The target is a methyltransferase type 11 domain-containing protein from Bacillaceae.

Target sequence: MKIRKQLLSFVESQYENPRGVLGWYMGEKMIHQHKRETYWSIEKLNLQEDEHLLEIGCGAGYGLQLLAEKSAVRKVTGLDISHTILLSSRIRNKRALREQKVQLVHGSVQNLPFSDRVFSRILSIHSIYFWEDLHKAMSEIYRVLKPGGIVFITLSDGKDGMKWKAISSMVEDNLIPTMNQLNFKNVSIERGPSSRGYHTIAVLGKR

Starting minibinder sequence: MDFDFDDLPDMGESMDDAELEAVDIILSGDPNDPGLIYLAFQAVLYMRQARKVNPDLTDQQVIVIVVLRLGFR

This is the structural model for those sequences.
């Protein structure tokens, strides 16, 4: 009951405040935890040299921070649909942004604001659950990947030995067939380490 | 039907029990923290989007997915 009143009061105050300032403040208050799946995903990208990466759904920018520290990475672009959360990512990656190692872009996977064949690697962690049109999203991912580029989509499909049927069906009956139809090569599922009981998988494919 | 994550949810409509649970999880650190309150609003938006995209998700699955997305990557 009190939580509802606090939320309603907060909603009223937001019509008077710039979202950008609140987004920055929200980012300073977020609890940041290292996730085994983030480290695992980056390792599995098998970065070589001079890589140009896109992280779709970069959030507060922890993955960007880790990627920017790698010598194999020439540049990493973070994209997120939330302009507000990108202000948090801007603060977290301030040095890398100034050095032009990181770039932040407000946008949607449904219509990626990039030219064809730009990125050598595309990473997404815990974002696919919210993509309305998976075919459109994967078509855009294919378009912006360089030939030979790899996409790596990390998600959870269960917890504590319990598989989530809705997620398994999305992967097996929608995502993988879509990637094959779009001519991704070597489409496969990788199983990662458990993270706080969550089952980690990734779906990968090559242009 | 475009998803606009920066829009505030219509809090004039009732939040259901799963949405209130996600809000409780996020605010457990400090219920008066404006940053956590804003994050709780974002969680509700993500929950509604996840249900729209995949209506077969259970309430617990929706909560977990959103918690993983927003603050604990």
């Amino acid at each position: 009951m009190k939580i509802r009143k606090q939320l309603l009061s907060f909603v009223e105050s937001q019509y008077e405040n710039p979202r950008g300032v609140l987004g920055w403040y929200m980012g300073e208050k977020m609890i940041h935890q290292h996730k085994r799946e983030t480290y695992w995903s980056i390792e599995k990208l098998n970065l070589q040299e001079d890589e140009h990466l896109l992280e779709i759904g970069c959030g507060a920018g922890y993955g960007l921070q880790l990627l920017a520290e790698k010598s194999a990475v020439r540049k990493v672009t973070g994209l997120d649909i939330s302009h507000t959360i990108l202000l948090s990512s801007r603060i977290r990656n301030k040095r890398a942004l100034r050095e032009q190692k990181v770039q932040l872009v407000h946008g949607s996977v449904q219509n990626l604001p990039f030219s064809d064949r730009v990125f050598s690697r595309i990473l997404s962690i815990h974002s696919i659950y919210f993509w309305e049109d998976l075919h459109k999203a994967m078509s855009e991912i294919y378009r912006v990947l360089k030939p030979g580029g790899i996409v790596f989509i990390t998600l959870s499909d269960g917890k504590d030995g319990m598989k989530w049927k809705a997620i398994s069906s999305m992967v097996e009956d929608n995502l993988i067939p879509t990637m094959n139809q779009l001519n991704f090569k070597n489409v496969s599922i990788e199983r990662g380490p458990s993270s706080r009981g969550y089952h980690t998988i990734a779906v990968l494919g090559k242009r | 039907m475009d998803f606009d994550f920066d829009d505030l949810p219509d809090m004039g409509e009732s939040m259901d029990d799963a949405e209130l649970e996600a809000v409780d999880i996020i605010l457990s650190g400090d219920p008066n923290d404006p940053g956590l309150i804003y994050l709780a609003f974002q969680a509700v938006l993500y929950m509604r989007q996840a249900r729209k995209v995949n209506p077969d998700l259970t309430d617990q699955q929706v909560i977990v997915i959103v918690v993983l997305r927003l603050g604990f990557r």

Every structure described here is a computed model, and every binding outcome a prediction rather than a measurement.

## Variant 1: F3L

The binder's loop residue Phe3 rested against target Ile81, and F3L replaced its ring with a smaller, aliphatic side chain. The variant's predicted affinity came out even with that of its parent, the starting design. Leu3 only grazed Ile81, suggesting that this contact contributed little. Phe3 was kept.

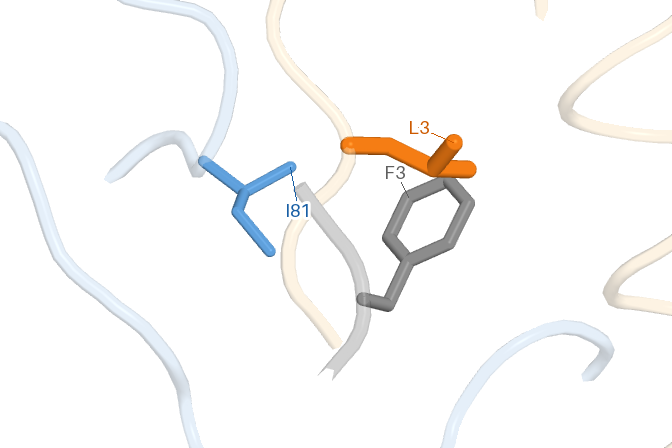
F3L beside target Ile81, with the old side chain in gray, the new one in orange and the target's residues in blue. Throughout, dashed lines are the polar contacts of just the one model drawn; a bond that most other predictions lack is treated as absent in the text.

## Variant 2: F41W and L57K

F41W enlarged a helix 3 residue that touched target Val11, while L57K put a charge where a loop leucine met target Ala166 and Ile167. Of the two designs, the parent was by far the better predicted binder, and it was retained. The variant could not be placed reliably on the target. Crowding by tryptophan or a charge against a nonpolar patch could have been responsible, but neither change was tested alone.

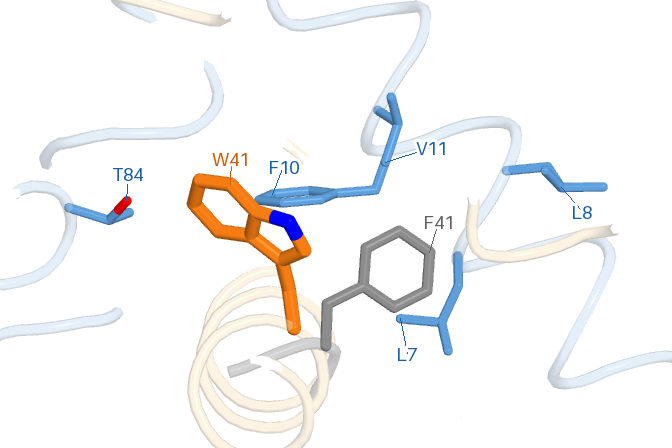
F41W with target Leu7, Leu8, Phe10, Val11 and Thr84.

## Variant 3: D33Y

Asp33, in a binder loop, lightly brushed target Tyr25 and Lys29. Introduced here, D33Y was neutral for predicted binding and was not kept. Tyr33 just reached target Ser88, and the binder shifted, gaining contacts with target Gln6 and Leu8 while losing others with Thr84 and Tyr198. These may have cancelled out.

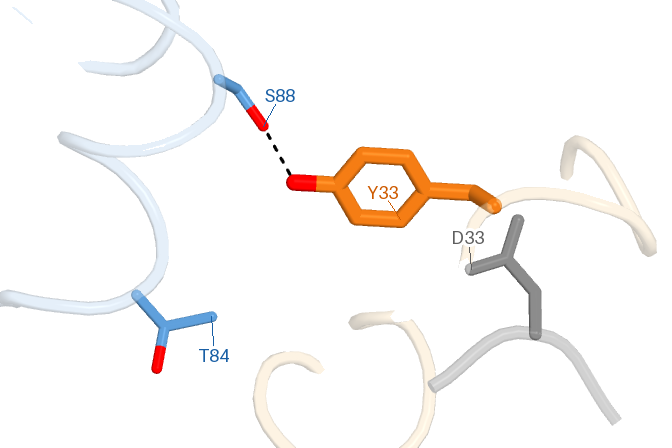
D33Y with target Thr84 and Ser88.

## Variant 4: A50V

A50V added bulk where helix 3 lay against target Phe130. Set against the parent, the variant came out behind in predicted affinity and was dropped. Val50 still touched Phe130, but the binder moved. Despite new contacts elsewhere, its Val66 left Phe130 and its Val23 left target Leu7. There was probably too little room for a branched side chain.

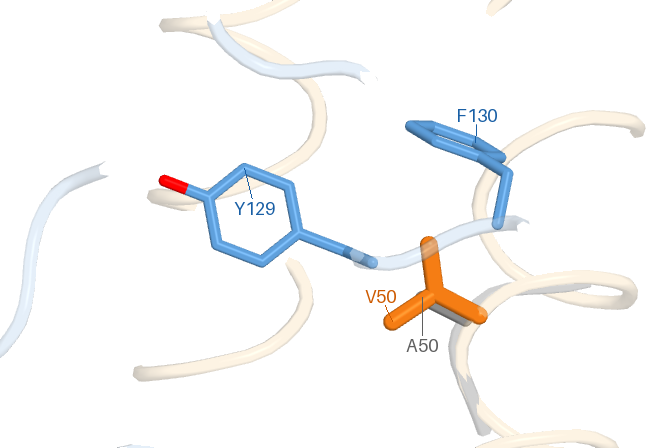
A50V with target Tyr129 and Phe130.

## Variant 5: I37P

I37P replaced a helix 3 isoleucine that leaned on target Phe10. Neither design was clearly the better predicted binder, so the parent stayed. Pro37 made only marginal contact with target Leu7. In the shifted complex, binder Met15 engaged target Ile3 and Gln6, perhaps compensating for the lost packing.

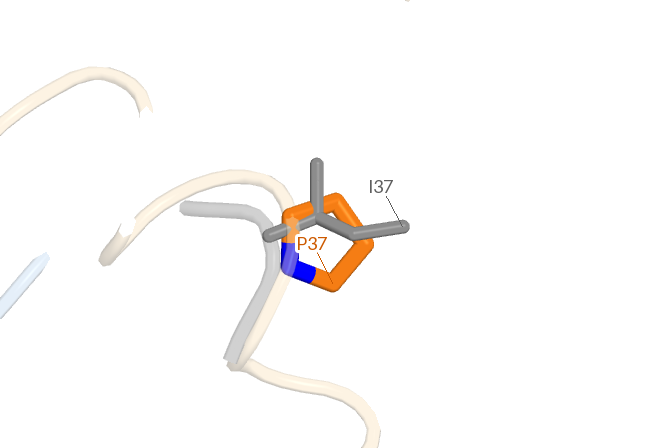
I37P, with no target residue near enough to draw.

## Variant 6: V53I and V64D

Binder Val53, in helix 3, touched target Trp131 and Glu132, while Val64, in helix 4, touched target Trp164 and Tyr198. Together, V53I and V64D were a large improvement for predicted binding, and this variant became the parent.

Both new residues kept the old contacts. Ile53 also reached target Phe130, and Asp64 added a salt bridge to target Lys159 and a hydrogen bond to Tyr198. Fuller packing and charge pairing may both have helped, but their shares could not be separated.

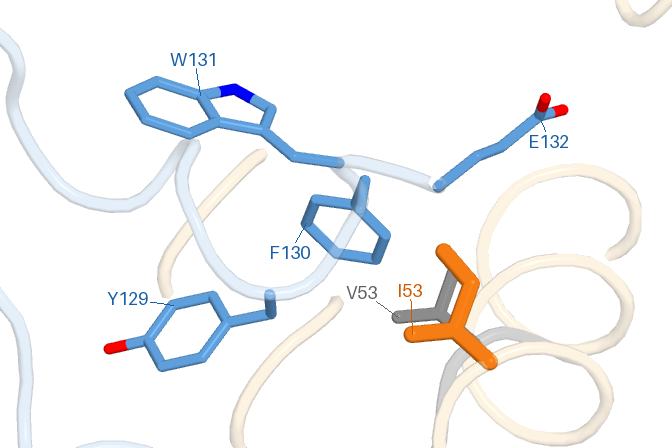
V53I with target Tyr129, Phe130, Trp131 and Glu132.

## Variant 7: N32Y and D33L

N32Y and D33L altered adjacent loop residues. In the new parent, Asn32 had no lasting target contact, whereas Asp33 packed against and hydrogen-bonded to target Tyr25 and paired with Lys29. The variant's predicted affinity fell far behind, and both changes were discarded.

The binder shifted, leaving Tyr32 just touching target Gln14 and Leu33 just touching Tyr25. Losing the aspartate's polar bonds was a plausible cause. However, D33Y had been neutral in the earlier parent, which lacked those bonds, and N32Y could also have been responsible.

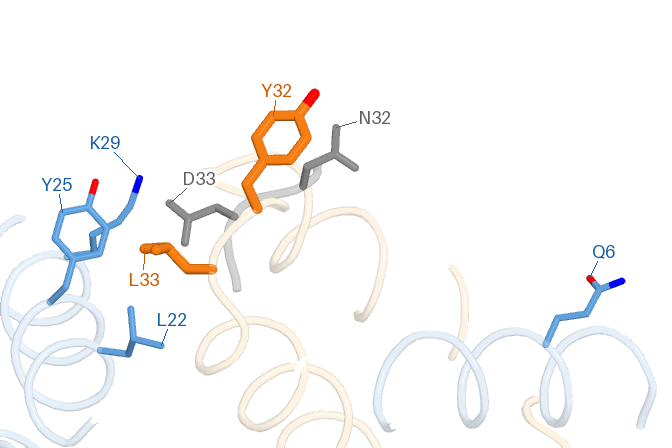
N32Y and D33L with target Gln6, Leu22, Tyr25 and Lys29.

## Variant 8: V67D

V67D placed a carboxylate on helix 4, where valine had scarcely reached target Tyr198. Of the two designs, the variant was the better predicted binder, and it became the parent. Asp67 formed a salt bridge with target Arg196 and both packed against and hydrogen-bonded to Tyr198. The gain probably came from engaging polar groups with which a valine side chain cannot bond. Nearby, binder Ile65, Leu68 and Arg69 also gained contacts.

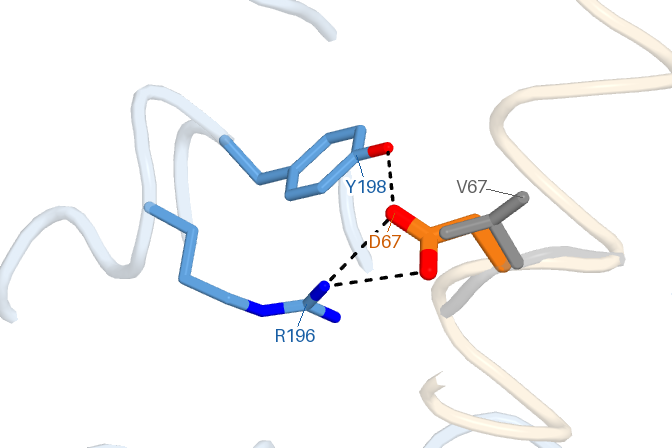
V67D with target Arg196 and Tyr198.

## Variant 9: Y38E

In this parent, Tyr38 of helix 3 lay against target Phe10, Met26 and Thr84, hydrogen-bonding to the last. Y38E was a neutral change for predicted binding and was not adopted. Glu38 retained only the Met26 contact, so the ring apparently mattered less than its contacts suggested.

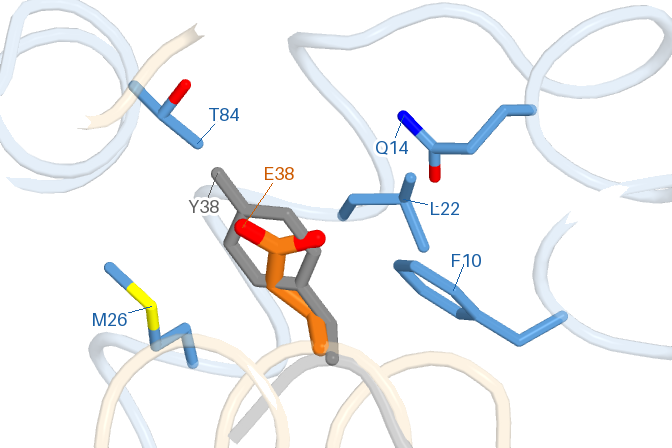
Y38E with target Phe10, Gln14, Leu22, Met26 and Thr84.

## Variant 10: R69P

R69P removed a helix 4 arginine that touched target Gly57 and Phe130, hydrogen-bonded to the Gly57 backbone and formed a salt bridge with Asp80. Computed affinity came out level, leaving the parent in place. Pro69 sat against target His126 and Phe130. The contacts did not explain why losing those bonds and putting proline in a helix cost so little.

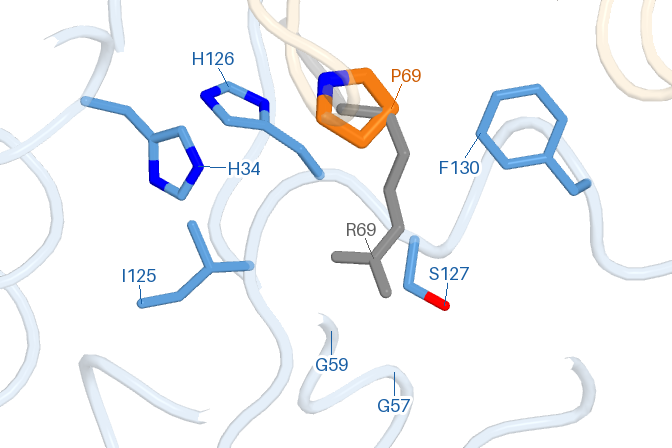
R69P with target residues including Gly57, His126 and Phe130.

## Variant 11: M15I and L36Y

M15I changed a loop residue that skimmed target Ile3, Arg4 and Leu7, and L36Y changed a helix 3 residue that skimmed target Lys29. The parent was the better predicted binder of the two and was kept. Neither new side chain held a steady target contact. Such faint losses did not clearly explain the result, and neither change could be singled out.

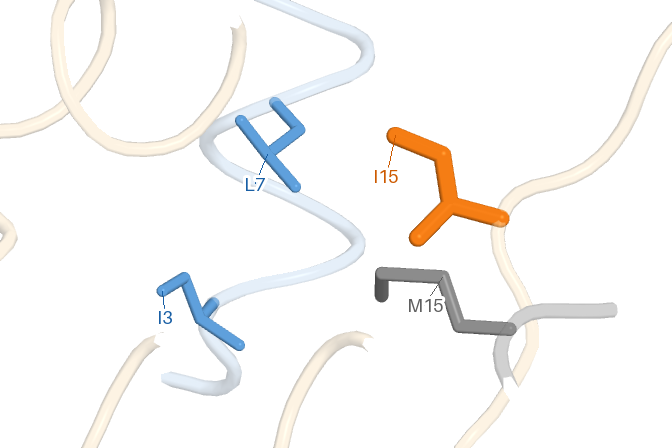
M15I with target Ile3 and Leu7.

## Variant 12: D6S

Asp6, in binder helix 1, touched target His83 and Thr84 and hydrogen-bonded to the latter's backbone and side chain. D6S proved neutral for modeled binding and was not carried forward. Ser6 made no persistent contact, but binder Gln49 gained a hydrogen bond to the backbone of target Phe130, possibly offsetting the loss.

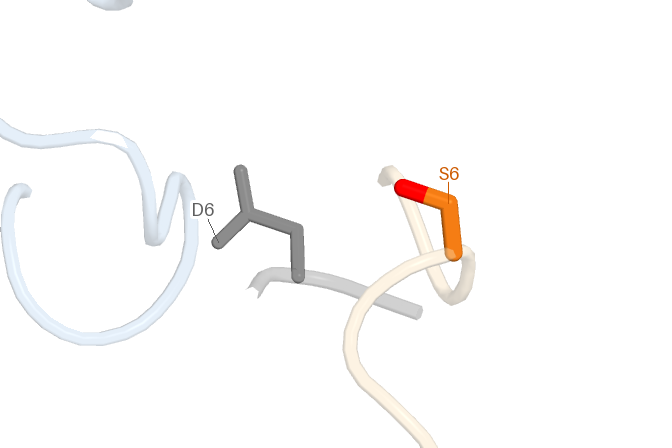
D6S, with no target residue close enough to show.

## Variant 13: G12I

G12I added a branched, nonpolar side chain to helix 1, where glycine had no stable contact with the target. The variant came out ahead in predicted affinity and became the parent. Ile12 nestled against target Arg4, Leu7 and Leu8, and its backbone hydrogen-bonded to Arg4. Covering the two leucines probably helped, as may new hydrogen bonds from binder Met1 and Asp2 to target Ile81 and Ser82, respectively.

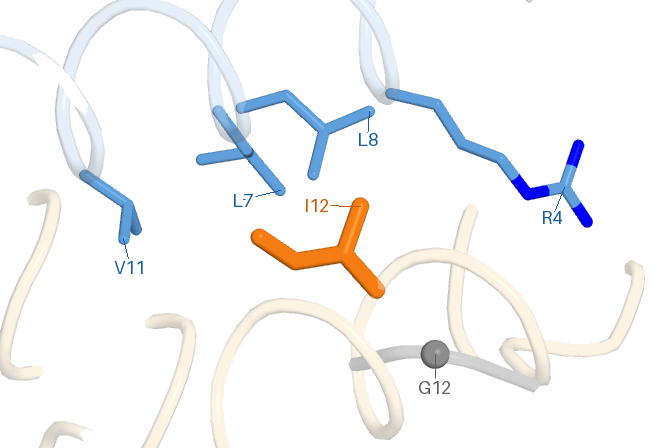
G12I with target Arg4, Leu7, Leu8 and Val11.

## Variant 14: F5Y and I65L

F5Y added a hydroxyl to a helix 1 ring lying on target Val11, Gln14 and Tyr15. I65L reshaped a helix 4 residue touching target Tyr129, Phe130, Trp164 and Ile167. Neither design emerged as the better predicted binder, so the parent remained. Tyr5 added hydrogen bonds to the Val11 and Tyr15 backbones, while Leu65 lost Phe130. The effects may have balanced, or both may have been small.

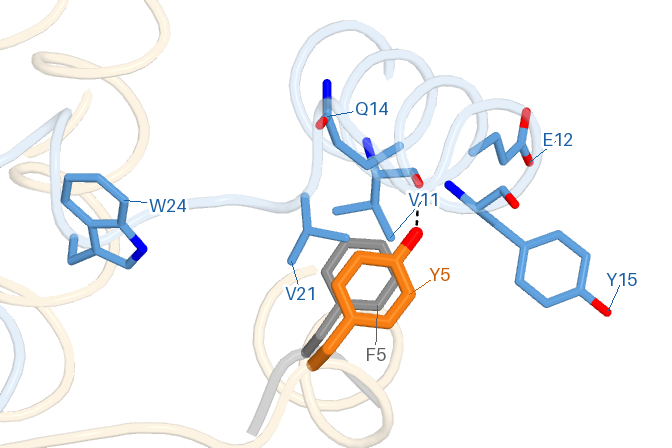
F5Y with target residues including Val11, Gln14 and Tyr15.

## Variant 15: R73K

The binder's terminal Arg73 hydrogen-bonded through its backbone to target Gln33 and lay near the similarly charged target Lys159. R73K made no appreciable difference to predicted binding and was left out. Lys73 lacked the hydrogen bond and stayed near Lys159, so any repulsion presumably persisted.

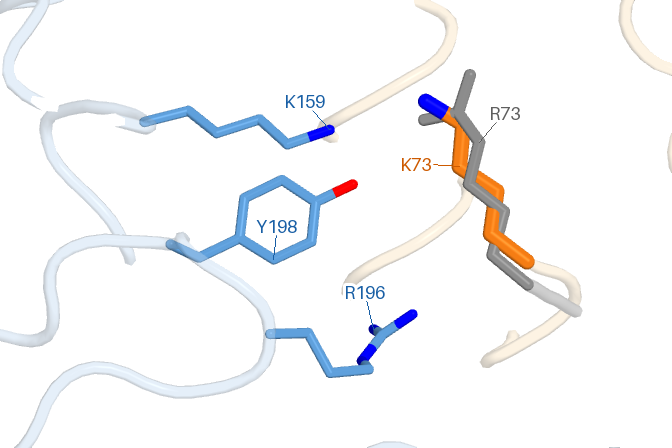
R73K with target Lys159, Arg196 and Tyr198.

## Variant 16: N32S

N32S shortened a binder loop residue that now grazed target Gln6. The variant roughly matched the parent in predicted affinity and did not replace it. Ser32 found no regular partner on the target, and there had probably been little to lose.

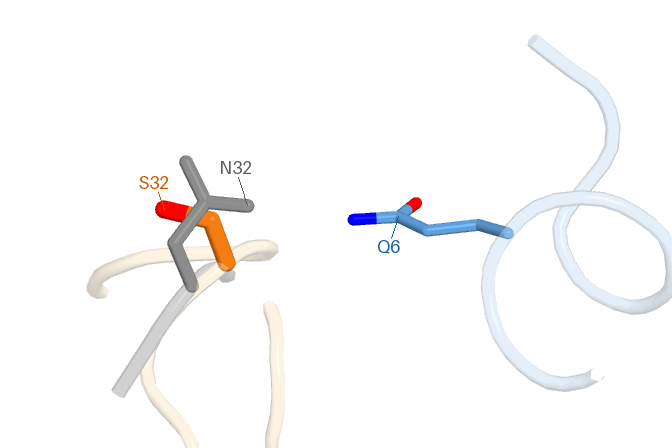
N32S with target Gln6.

## Variant 17: Q42I

Q42I put a nonpolar residue in helix 3, where glutamine had brushed target Met26 and Ser82. Neither design was predicted to bind better, and Gln42 stayed. Ile42 settled against Met26, while binder Arg73 lost its hydrogen bond to target Gln33, perhaps an even trade.

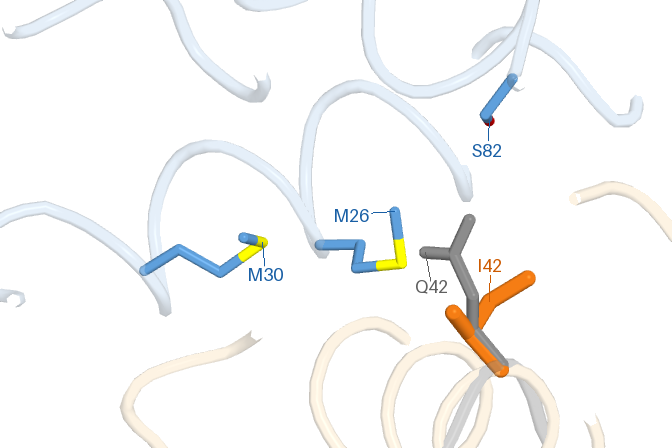
Q42I with target Met26, Met30 and Ser82.

## Variant 18: E13D and Y38E

Binder Glu13, in helix 1, lightly touched target Arg4 and Leu8, and binder Tyr38 rested on target Met26 and Thr84. Introduced together, E13D and Y38E were neutral for predicted binding, and neither was kept. Asp13 retained the same faint contacts, while Glu38 only skimmed its target neighbors, again suggesting that the ring was dispensable.

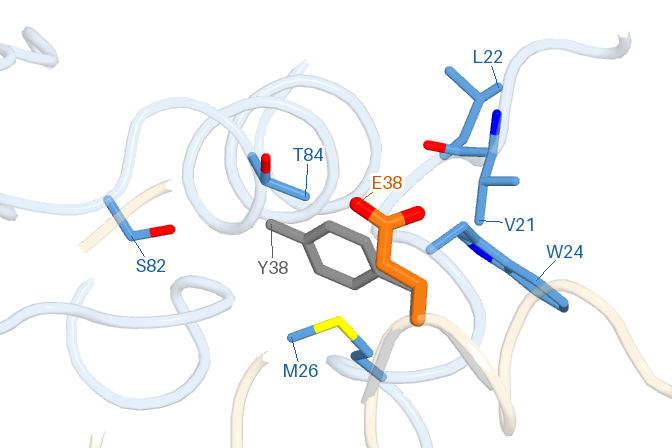
Y38E with target residues including Val21, Leu22, Met26 and Thr84.

## What the target wants from a binder

The best design was variant 13, which carried G12I, V53I, V64D and V67D. It was predicted to bind far better than the starting design, with a confidently modeled interface.

Final sequence: MDFDFDDLPDMIESMDDAELEAVDIILSGDPNDPGLIYLAFQAVLYMRQARKINPDLTDQQVIDIVDLRLGFR

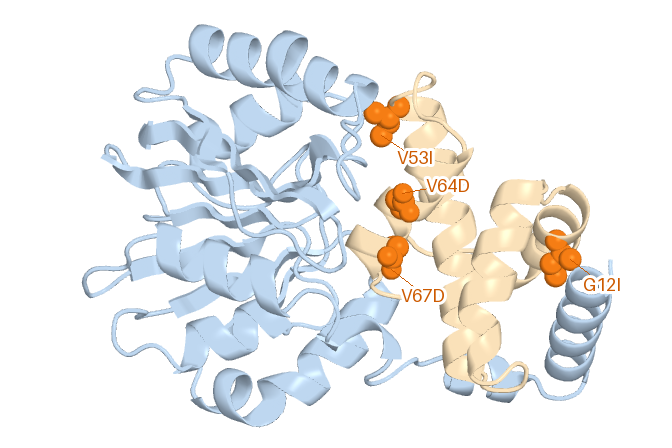
The whole final complex, with the target in pale blue, the binder in pale orange and side chains that differ from the start as orange spheres.

The predictions favored acidic residues on binder helix 4: aspartate at 67, facing target Arg196 and Tyr198, and at 64, facing target Lys159. They also favored branched nonpolar residues at 12, against target Leu7 and Leu8, and at 53, against target Phe130 and Trp131. The evidence for 53 and 64 came only as a pair. Around target Phe130, the binder packed Tyr46, Ala50, Ile65 and Val66, with small alanine preferred to valine at 50.

Besides A50V, the predictions argued against three paired changes: F41W with L57K, N32Y with D33L, and M15I with L36Y. The cautious choice is therefore to keep the existing nonpolar side chains at 15, 36, 41 and 57, a small polar one at 32 and aspartate at 33. Positions 6, 38 and 69 tolerated replacement despite their polar bonds, so a modeled contact alone did not make a residue essential to predicted binding.